Scientist: The target is the SRCR domain of a scavenger receptor cysteine-rich domain superfamily protein from Patiria pectinifera: IRLVSGNQREFGAVELLVDSQWGSICADNWGPNEGAVACKQLGYCAAKGTQKGLQPARTQGKMHFSSMNCTGSESRLRDCVHTYGGYTCNGLVFEAVVQCK

The starting antibody Fv, numbered sequentially along each chain, is: VH: EVQLVESGGGVVQPGRSLRLSCAASGFDFSIYSMHWVRQAPGKGLEWVAVILYSEDTKYYADSVKGRFTISRDNSKSTLYLQMNNLRAEDTAVYYCARDAHDFDKFESVEAGQIGYWGQGTLVTVSS VL: QSVLTQPPSVSAAPGQKVTISCSGSSSNIEKAAVSWYQQLPGTAPKLLIYDDKKRASGIPDRFSGSKSGTSATLGITGLQTGDEADYYCGTLDVSKIVNVFGGGTKLTVL

Folding the sequences together gives this model.
Amino acid sequence: IRLVSGNQREFGAVELLVDSQWGSICADNWGPNEGAVACKQLGYCAAKGTQKGLQPARTQGKMHFSSMNCTGSESRLRDCVHTYGGYTCNGLVFEAVVQCK
Amino acid sequence: EVQLVESGGGVVQPGRSLRLSCAASGFDFSIYSMHWVRQAPGKGLEWVAVILYSEDTKYYADSVKGRFTISRDNSKSTLYLQMNNLRAEDTAVYYCARDAHDFDKFESVEAGQIGYWGQGTLVTVSS
Amino acid sequence: QSVLTQPPSVSAAPGQKVTISCSGSSSNIEKAAVSWYQQLPGTAPKLLIYDDKKRASGIPDRFSGSKSGTSATLGITGLQTGDEADYYCGTLDVSKIVNVFGGGTKLTVL
């Protein structure tokens, strides 16, 4: 897991490594619970906030997961309910963004 | 609280250039996408451009592509619009605007919705 | 011509209800959140509704938003003379990654 596209270490778009490729998460169900799990997985205490952010053109079309649905207590995003593959995010250009604290 | 103050408007002749500035305060400027929206006198709103928090990603309305450049200086909390080759149809009040989401709130708002607007600066292009 | 189509004007008496429609397409209203903006005479616009139906802070519950397919609707009940304004819908066109507004609707309270 990593944060990209931000100018601060604790802020950015969330990416996960799958099959040696970094990819983003579709923001179709992205909210505070998902942000909390992401920030915990990154080694932070909590999420300060989340956004359904506009995907930069250079990263569009590389989404690994969609419909991410966490309780907030999971250790890793992949342990949450999700759909593999970004094509279920058809016509949506919104990616998961988080600020951690 | 959130404040956006535009400056740099004025009267210019067609074909000339003008640079607008927007001073931002009351929020962490560097993590928000910023917009310019304009309104010709007596007309509706027309979106002009956005610059993402990533700084290198920008989108423009077709009416201004190739003539206008949006930019930002995060160290000064300032948004810019460089307007070249101005035309009479560019006459409008230009609003600086910020995305509606708020990282200090426990909700996830979709990008592209405009939550905060400045008071605008008038640009008049006439001979 | 605006990408999003709104009626040019609507009117009703104080206390009544109006709706303002916003017609778009499968590349905008159907795929991206709709927001609504109020512009009182001589002022900057302000956000009324975001994420299709959520009210911005300080907006009374007589303002409501809804979306169905490629169309969105702003509802205003209990009309007051202070509601006279121009109203705009807005969304993202995901095919071009540009924001678009409706042409605006002038509300007159008679």
């Amino acid at each position: 897991i990593r944060l990209v596209s931000g100018n601060q270490r604790e802020f950015g778009a969330v990416e996960l490594l799958v099959d040696s490729q970094w990819g983003s998460i579709c923001a179709d169900n992205w909210g505070p619970n998902e942000g909390a799990v992401a920030c915990k997985q990154l080694g932070y205490c909590a999420a300060k906030g989340t956004q359904k952010g506009l995907q930069p053109a250079r990263t569009q079309g590389k989404m690994h997961f969609s419909s991410m649905n966490c309780t907030g207590s999971e250790s890793r995003l992949r342990d949450c309910v999700h759909t593999y593959g970004g094509y279920t995010c058809n016509g949506l250009v919104f990616e998961a963004v988080v600020q951690c604290k | 609280e959130v404040q956006l103050v535009e400056s740099g408007g004025g009267v210019v002749q067609p074909g000339r250039s003008l640079r607008l500035s927007c001073a931002a305060s009351g929020f962490d400027f560097s993590i928000y996408s910023m917009h310019w929206v304009r309104q010709a006198p007596g007309k509706g709103l027309e979106w002009v451009a956005v610059i993402l928090y990533s700084e290198d990603t920008k989108y423009y309305a077709d009416s201004v592509k190739g003539r206008f450049t949006i930019s930002r200086d995060n160290s000064k909390s300032t948004l810019y619009l460089q307007m070249n080759n101005l035309r009479a149809e560019d006459t409008a009040v230009y609003y600086c605007a910020r995305d509606a989401h708020d990282f200090d709130k426990f909700e996830s708002v979709e990008a592209g919705q405009i939550g905060y607007w400045g008071q605008g600066t008038l640009v008049t292009v006439s001979s | 011509q605006s990408v999003l189509t709104q009626p040019p004007s609507v009117s009703a008496a104080p206390g009544q209800k109006v709706t303002i429609s916003c017609s778009g397409s499968s590349s905008n209203i159907e795929k991206a959140a709709v927001s609504w903006y109020q512009q009182l005479p001589g002022t900057a616009p302000k956000l009324l509704i975001y994420d299709d139906k959520k009210r911005a802070s300080g907006i009374p519950d007589r303002f409501s938003g809804s979306k169905s397919g490629t169309s969105a609707t702003l509802g205003i009940t209990g009309l007051q003379t202070g509601d006279e304004a121009d109203y705009y819908c807005g969304t993202l066109d995901v095919s071009k990654i540009v924001n678009v507004f409706g042409g605006g609707t002038k509300l007159t309270v008679l």

Colleague: All structures and binding changes here are computed predictions, not experimental observations.

Scientist: The first trial makes VH V109D and A111Y in CDR-H3. Both original residues form backbone hydrogen bonds with target K52, and the alanine also touches target G53, L54 and F94. Should this variant bind worse than its parent, the starting design?

Colleague: No, it should bind about the same, so the parent stays. Those contacts survive, though VH H101 loses its hydrogen bond to target Q51. Backbone pairing probably tolerates different side chains here.

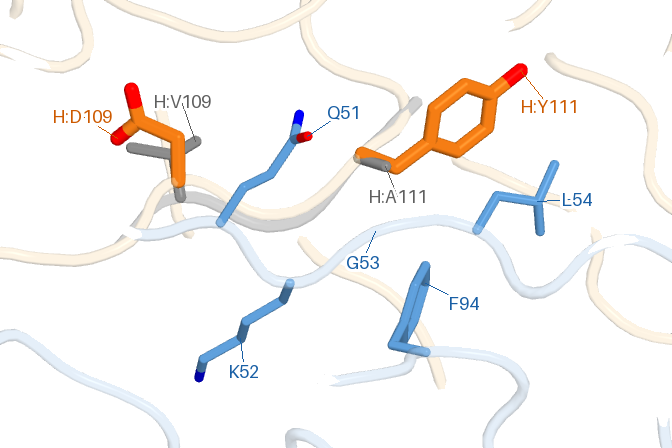
VH V109D and A111Y beside target K52, L54 and F94, with old side chains gray, new ones orange and target residues blue. These views use one predicted model apiece and draw its polar contacts as dashes; the text follows the consensus of the predictions, so the two can differ.

Scientist: VL V94 in CDR-L3 rests against target V93. Does V94R show enhanced affinity?

Colleague: No, predicted affinity is diminished. The arginine leaves target V93 for G91, hydrogen-bonding to its backbone. That bond apparently does not repay the lost hydrophobic contact.

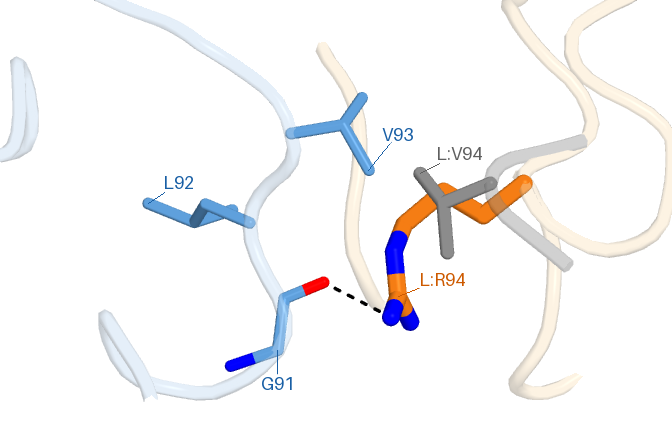
VL V94R with target G91, L92 and V93.

Scientist: What is the net effect of VL V94I together with VH D56P, which replaces a CDR-H2 aspartate salt-bridged to target R58?

Colleague: Essentially none is predicted. Isoleucine keeps the contact with target V93, while proline finds no steady partner. The salt bridge may be dispensable, unless the substitutions offset each other.

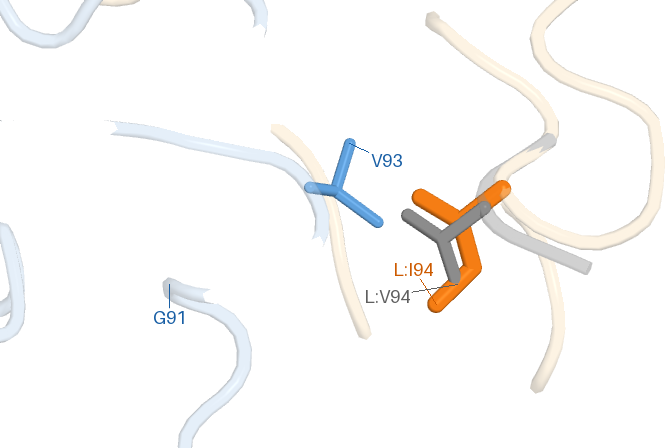
VL V94I near target G91 and V93.

Scientist: VH S54 in CDR-H2 touches target S5. Does S54N strengthen binding?

Colleague: No, modelled binding stays about the same. Asparagine still meets target S5, and VH Y53 adds contact with target G6. Either small polar residue seems to serve.

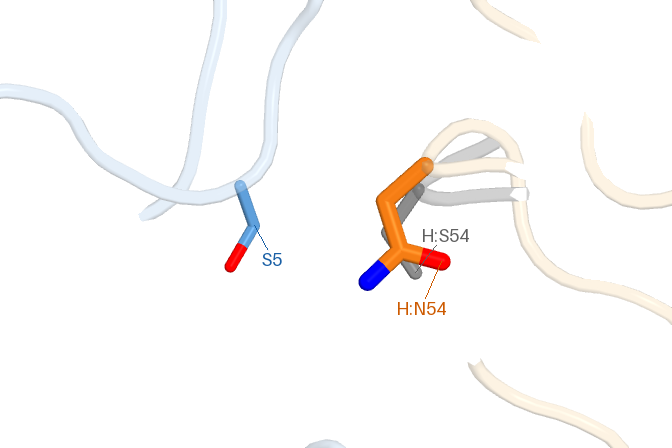
VH S54N beside target S5.

Scientist: VH D28 in CDR-H1 hydrogen-bonds to target Q8, and VH L52 in CDR-H2 lies against target L54. Do D28L and L52D together help or hurt?

Colleague: Neither, by prediction. The new leucine only grazes target Q8 and Q99, and the aspartate holds no steady contact. VH S30 also loses its bond to target Q8, while VH Y59 gains one to the backbone of target Q55. The lost contacts may contribute little, or be compensated.

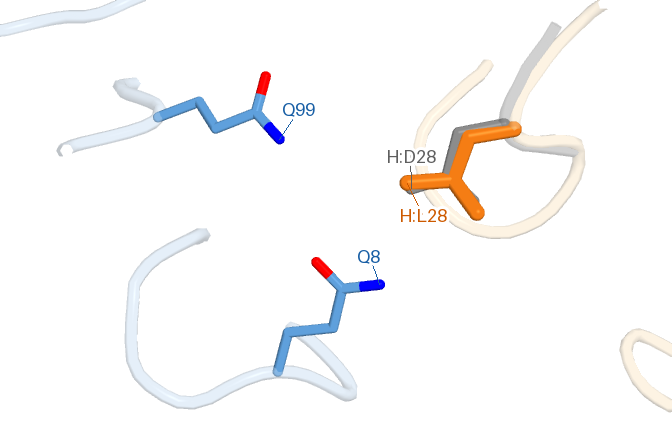
VH D28L with target Q8 and Q99.

Scientist: VH E110 in CDR-H3 sits against target K52 and F94, and VL L92 in CDR-L3 touches that same phenylalanine. Should VH E110R with VL L92Q bind worse than the parent?

Colleague: Yes, far worse in the prediction. The complex cannot be placed reliably, so there are no new contacts to interpret. A positive charge near target K52 and a polar group against target F94 could both be unfavorable.

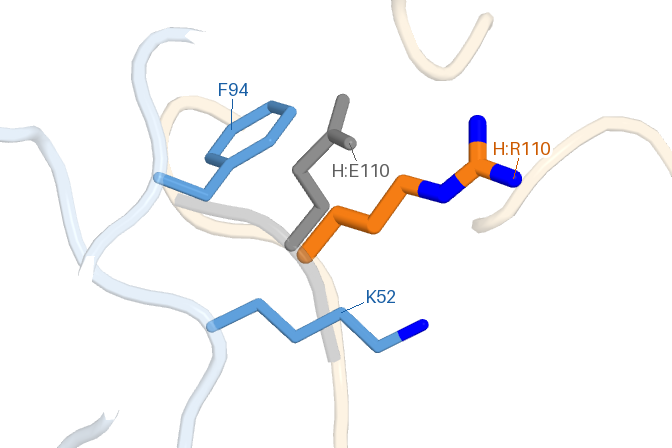
VH E110R with target K52 and F94.

Scientist: VH I31 in CDR-H1 contacts target F11, while VH S108 in CDR-H3 hydrogen-bonds to target T50 and the W30 backbone. Does combining I31L and S108W enhance affinity?

Colleague: No, computed affinity is diminished. Leucine still reaches target F11. Tryptophan lies against target G31, P32 and T50 without the serine's hydrogen bonds, and VH D99 loses its bond to target Q51. Trading polar bonds for bulk may be the cost, though neither substitution is isolated.

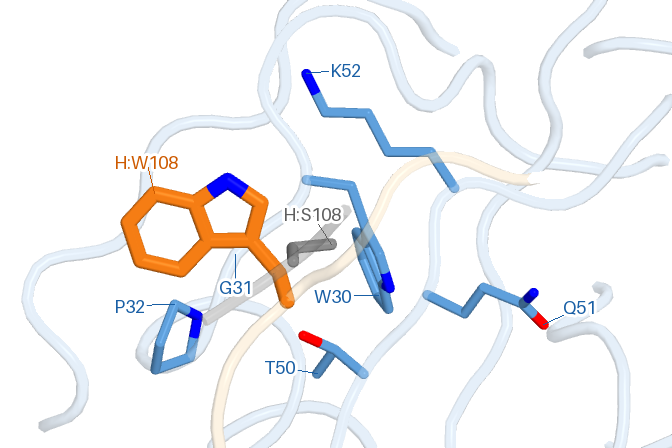
VH S108W among target W30, G31, P32 and T50.

Scientist: VL I97 in CDR-L3 touches target L54 and V93. What is the net effect of I97R?

Colleague: A net gain in predicted binding, so this becomes the parent. Arginine keeps those contacts, reaches target A57, and hydrogen-bonds to target Q60 and the Q55 backbone. Its long stem probably stands in for isoleucine while its tip adds polar bonds. Elsewhere, VH T57 gains a hydrogen bond to target R58.

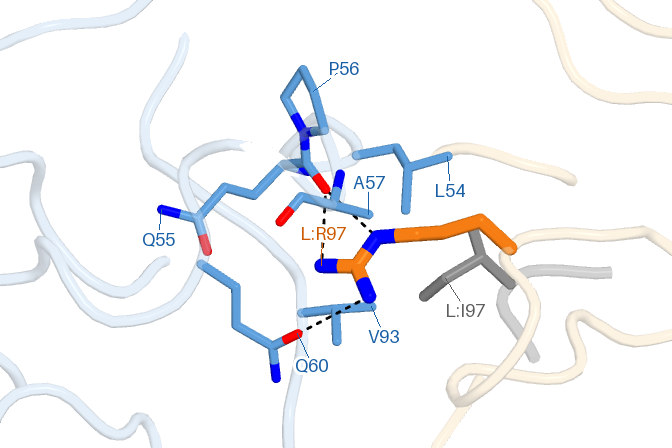
VL I97R with target L54, Q55, A57, Q60 and V93.

Scientist: With that arginine reaching target Q55 and Q60, does VL R97N help or hurt?

Colleague: It is predicted to hurt, so arginine stays. Asparagine touches only target L54, and the bond from VH T57 to target R58 disappears. Polarity without length seems insufficient here.

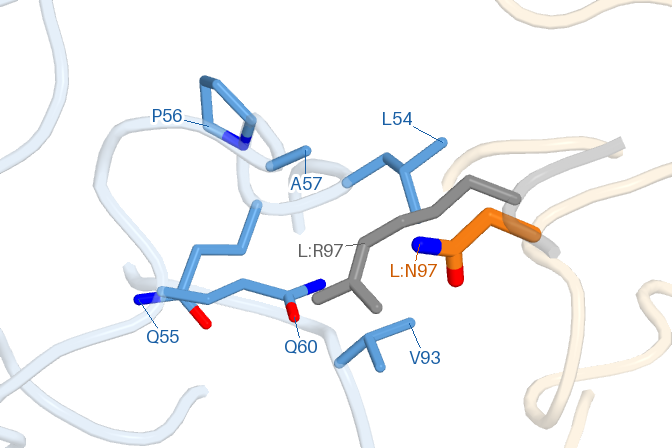
VL R97N with target L54, Q55 and Q60.

Scientist: VH D56 pairs with target R58, and VH A111 bonds through its backbone to target K52. Do D56N and A111P together strengthen binding?

Colleague: No, modelled binding gets weaker. Asparagine loses the salt bridge, and proline touches target K52, L54 and F94 but has no amide hydrogen to donate. VH D104 also loses its salt bridge to target K48. Since the trial containing VH D56P is neutral, I suspect the broken backbone pairing, without proof.

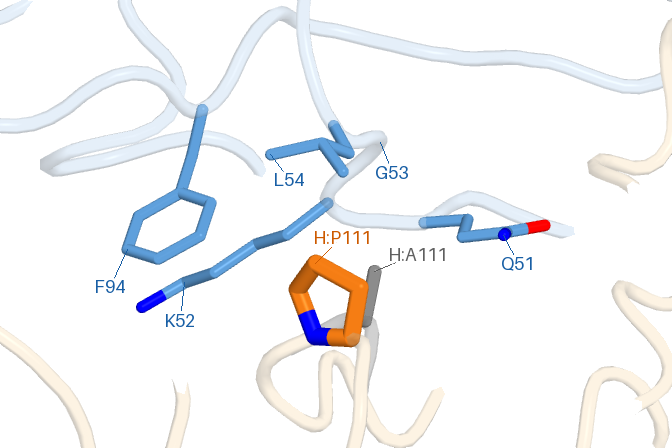
VH A111P beside target K52, L54 and F94.

Scientist: In this parent, VH H101 in CDR-H3 hydrogen-bonds to the backbone of target T50 and leans on target Q51. Should H101N bind worse?

Colleague: No, it should bind better, and it is carried forward. Asparagine keeps the same contacts, while VH S108 gains a bond to the backbone of target Q51 and VH A111 regains target F94. The smaller side chain may let the loop settle more closely along this strand.

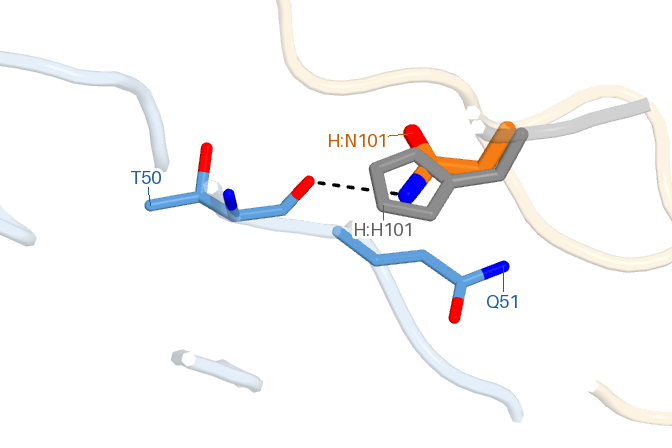
VH H101N with target T50 and Q51.

Scientist: VH S108 now bonds to target T50 and the backbones of W30, Q51 and K52, while VL V94 still touches target V93. Does VH S108N with VL V94D show enhanced affinity?

Colleague: No, predicted affinity is greatly diminished. Asparagine retains the bonds to target W30 and T50 but loses those to Q51 and K52. Aspartate shifts from target V93 to L92. Crowding a snug polar site and charging a hydrophobic contact could both contribute.

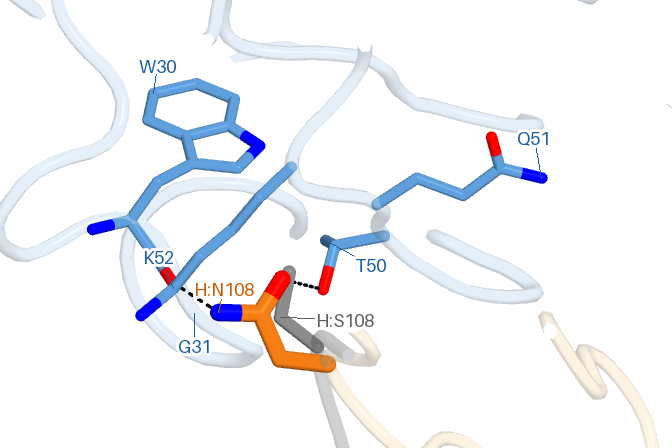
VH S108N among target W30, T50, Q51 and K52.

Scientist: VH T57 in CDR-H2 touches target P56 and hydrogen-bonds to target R58. What is the net effect of T57Q?

Colleague: No net effect is predicted, and the parent stays. Glutamine keeps the contact with target P56 but drops the hydrogen bond, which suggests that bond is worth little.

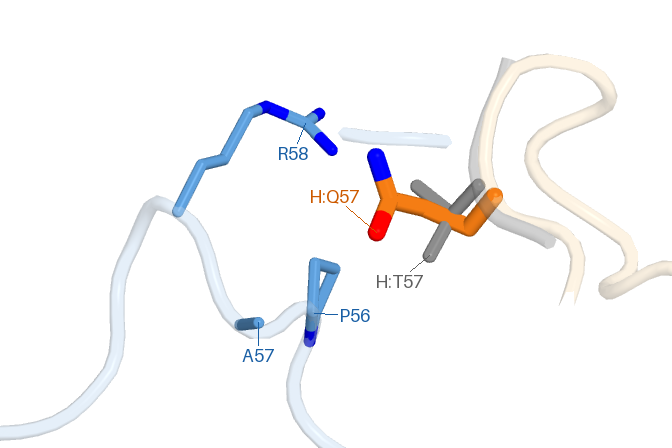
VH T57Q beside target P56, A57 and R58.

Scientist: VH E110 lies against target K52 and F94. Does shortening it with E110D help or hurt?

Colleague: It hurts badly in the prediction. Aspartate forms a salt bridge with target K52 but leaves F94. VH Y53 also loses target S5 and V97, and VH D99 its bond to target Q51. The charge is unchanged, so glutamate's reach and fit probably matter.

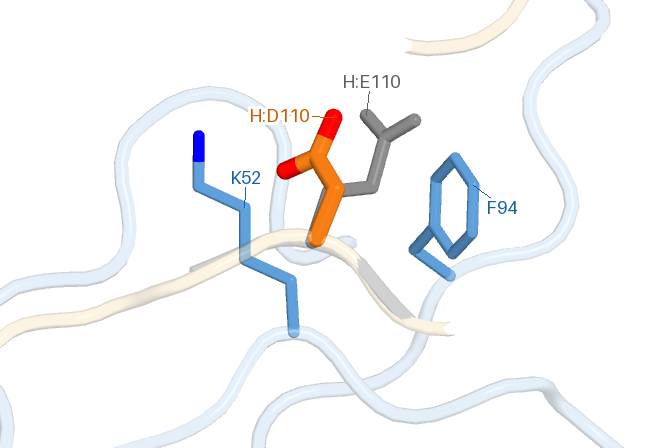
VH E110D with target K52 and F94.

Scientist: VH S33 in CDR-H1 has no steady target contact, and VH T57 meets target P56 and R58. Do S33D and T57Q together strengthen binding?

Colleague: Yes, computed binding strengthens, and both enter the parent. Glutamine rests against target P56 and R58, and VH Y53 gains target G6, although VL R97 loses target L54 and P56. Since T57Q alone is neutral, the gain seems to need S33D, by itself or in combination. The aspartate has no steady target partner either, so the contacts do not explain why.

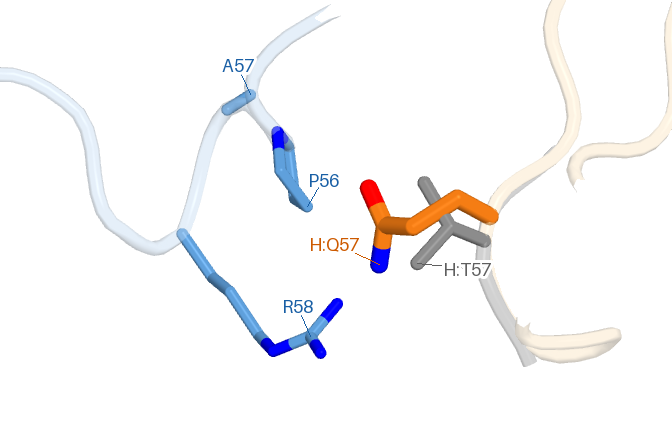
VH T57Q with target P56, A57 and R58.

Scientist: VH F103 in CDR-H3 nestles among target F11, G49, T50, Q51 and V97, with a backbone bond to G49. Should F103Q bind worse than the parent?

Colleague: Yes, it is expected to bind worse. Glutamine merely brushes target G49, and VH D99, N101 and D104 lose their polar links to target Q51, T50 and K48, respectively. The aromatic ring likely anchors the loop on this partly hydrophobic surface.

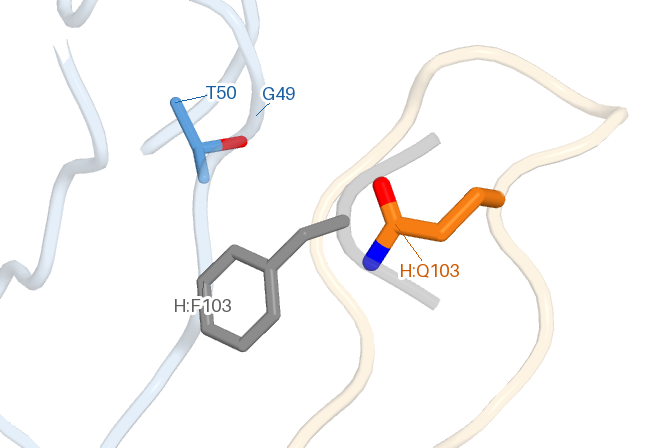
VH F103Q near target G49 and T50, with the old binder laid onto the new pose.

Scientist: VH S108V replaces the serine bonded to target W30, T50, Q51 and K52. Does it enhance affinity?

Colleague: No, modelled affinity falls. Valine touches target G31, P32 and T50 through K52 but makes none of those hydrogen bonds. A small hydroxyl side chain seems to fit best, consistent with the trials containing tryptophan and asparagine here.

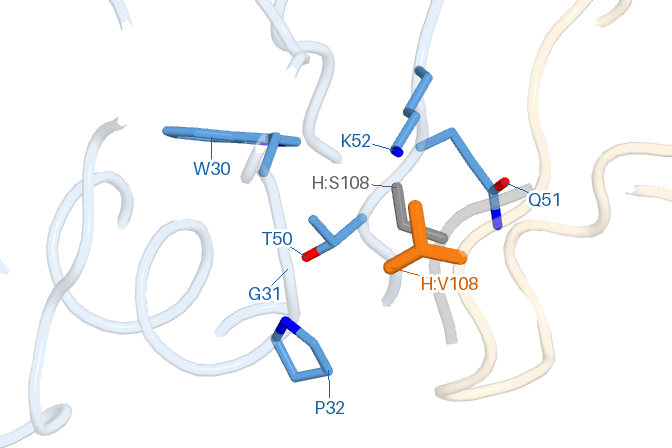
VH S108V among target W30, P32, T50, Q51 and K52.

Scientist: VH Y59 in CDR-H2 touches target L54 and bonds to the A57 backbone, while VH E110 meets target K52 and F94. What is the net effect of Y59F with E110Y?

Colleague: A large net loss in predicted binding. Phenylalanine keeps target L54 but loses the hydrogen bond, and the new tyrosine still touches target K52 and F94. Elsewhere, CDR-H3 loses bonds to target G49, T50 and Q51. The bulkier residue may displace the loop, but the missing VH Y59 hydroxyl could also matter.

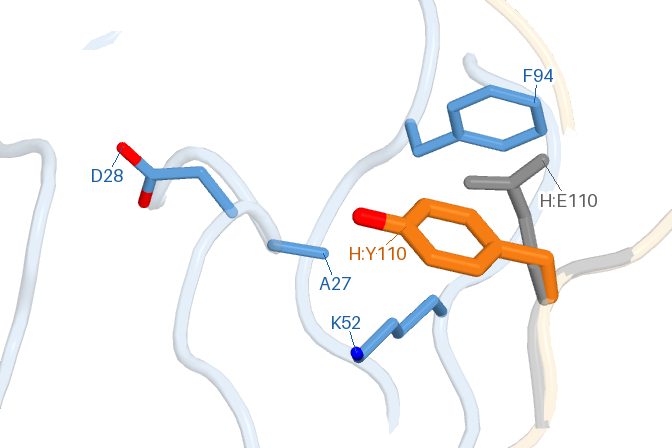
VH E110Y with target A27, D28, K52 and F94.

Scientist: Which design comes out best overall?

Colleague: The one carrying VL I97R and VH H101N, S33D and T57Q. It is predicted to bind far better than the start, with a confidently modelled interface: VH: EVQLVESGGGVVQPGRSLRLSCAASGFDFSIYDMHWVRQAPGKGLEWVAVILYSEDQKYYADSVKGRFTISRDNSKSTLYLQMNNLRAEDTAVYYCARDANDFDKFESVEAGQIGYWGQGTLVTVSS VL: QSVLTQPPSVSAAPGQKVTISCSGSSSNIEKAAVSWYQQLPGTAPKLLIYDDKKRASGIPDRFSGSKSGTSATLGITGLQTGDEADYYCGTLDVSKRVNVFGGGTKLTVL

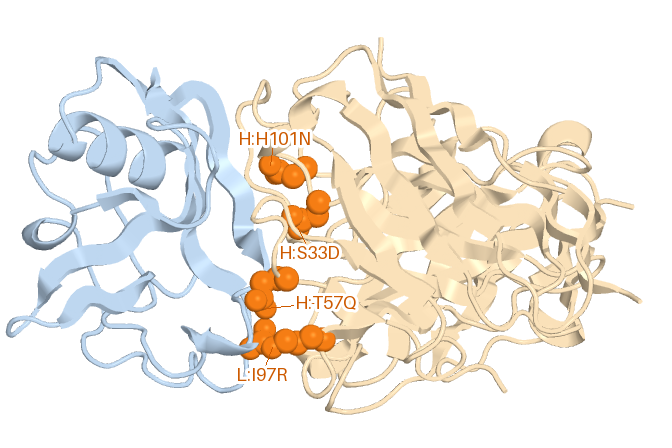
The whole final complex, with the target pale blue, the binder pale orange and side chains that differ from the start as orange spheres.

Scientist: What does this target want from a binder?

Colleague: The predictions favor a CDR-H3 fitted closely along the target strand from K48 to L54. That means an aromatic ring at VH 103, a compact asparagine at VH 101, serine at VH 108, glutamate at VH 110, and backbones at VH 109 and 111 free to pair with target K52.

Around that core, they favor a long arginine at VL 97 reaching target Q55 and Q60, and a branched hydrophobic residue at VL 94 against target V93. Aspartate at VH 33 with glutamine at VH 57 is also favored, for unclear reasons.

They argue against enlarging VH S108, replacing VH F103 or E110, shortening VL R97 or putting a charge at VL 94, and less certainly against proline at VH 111.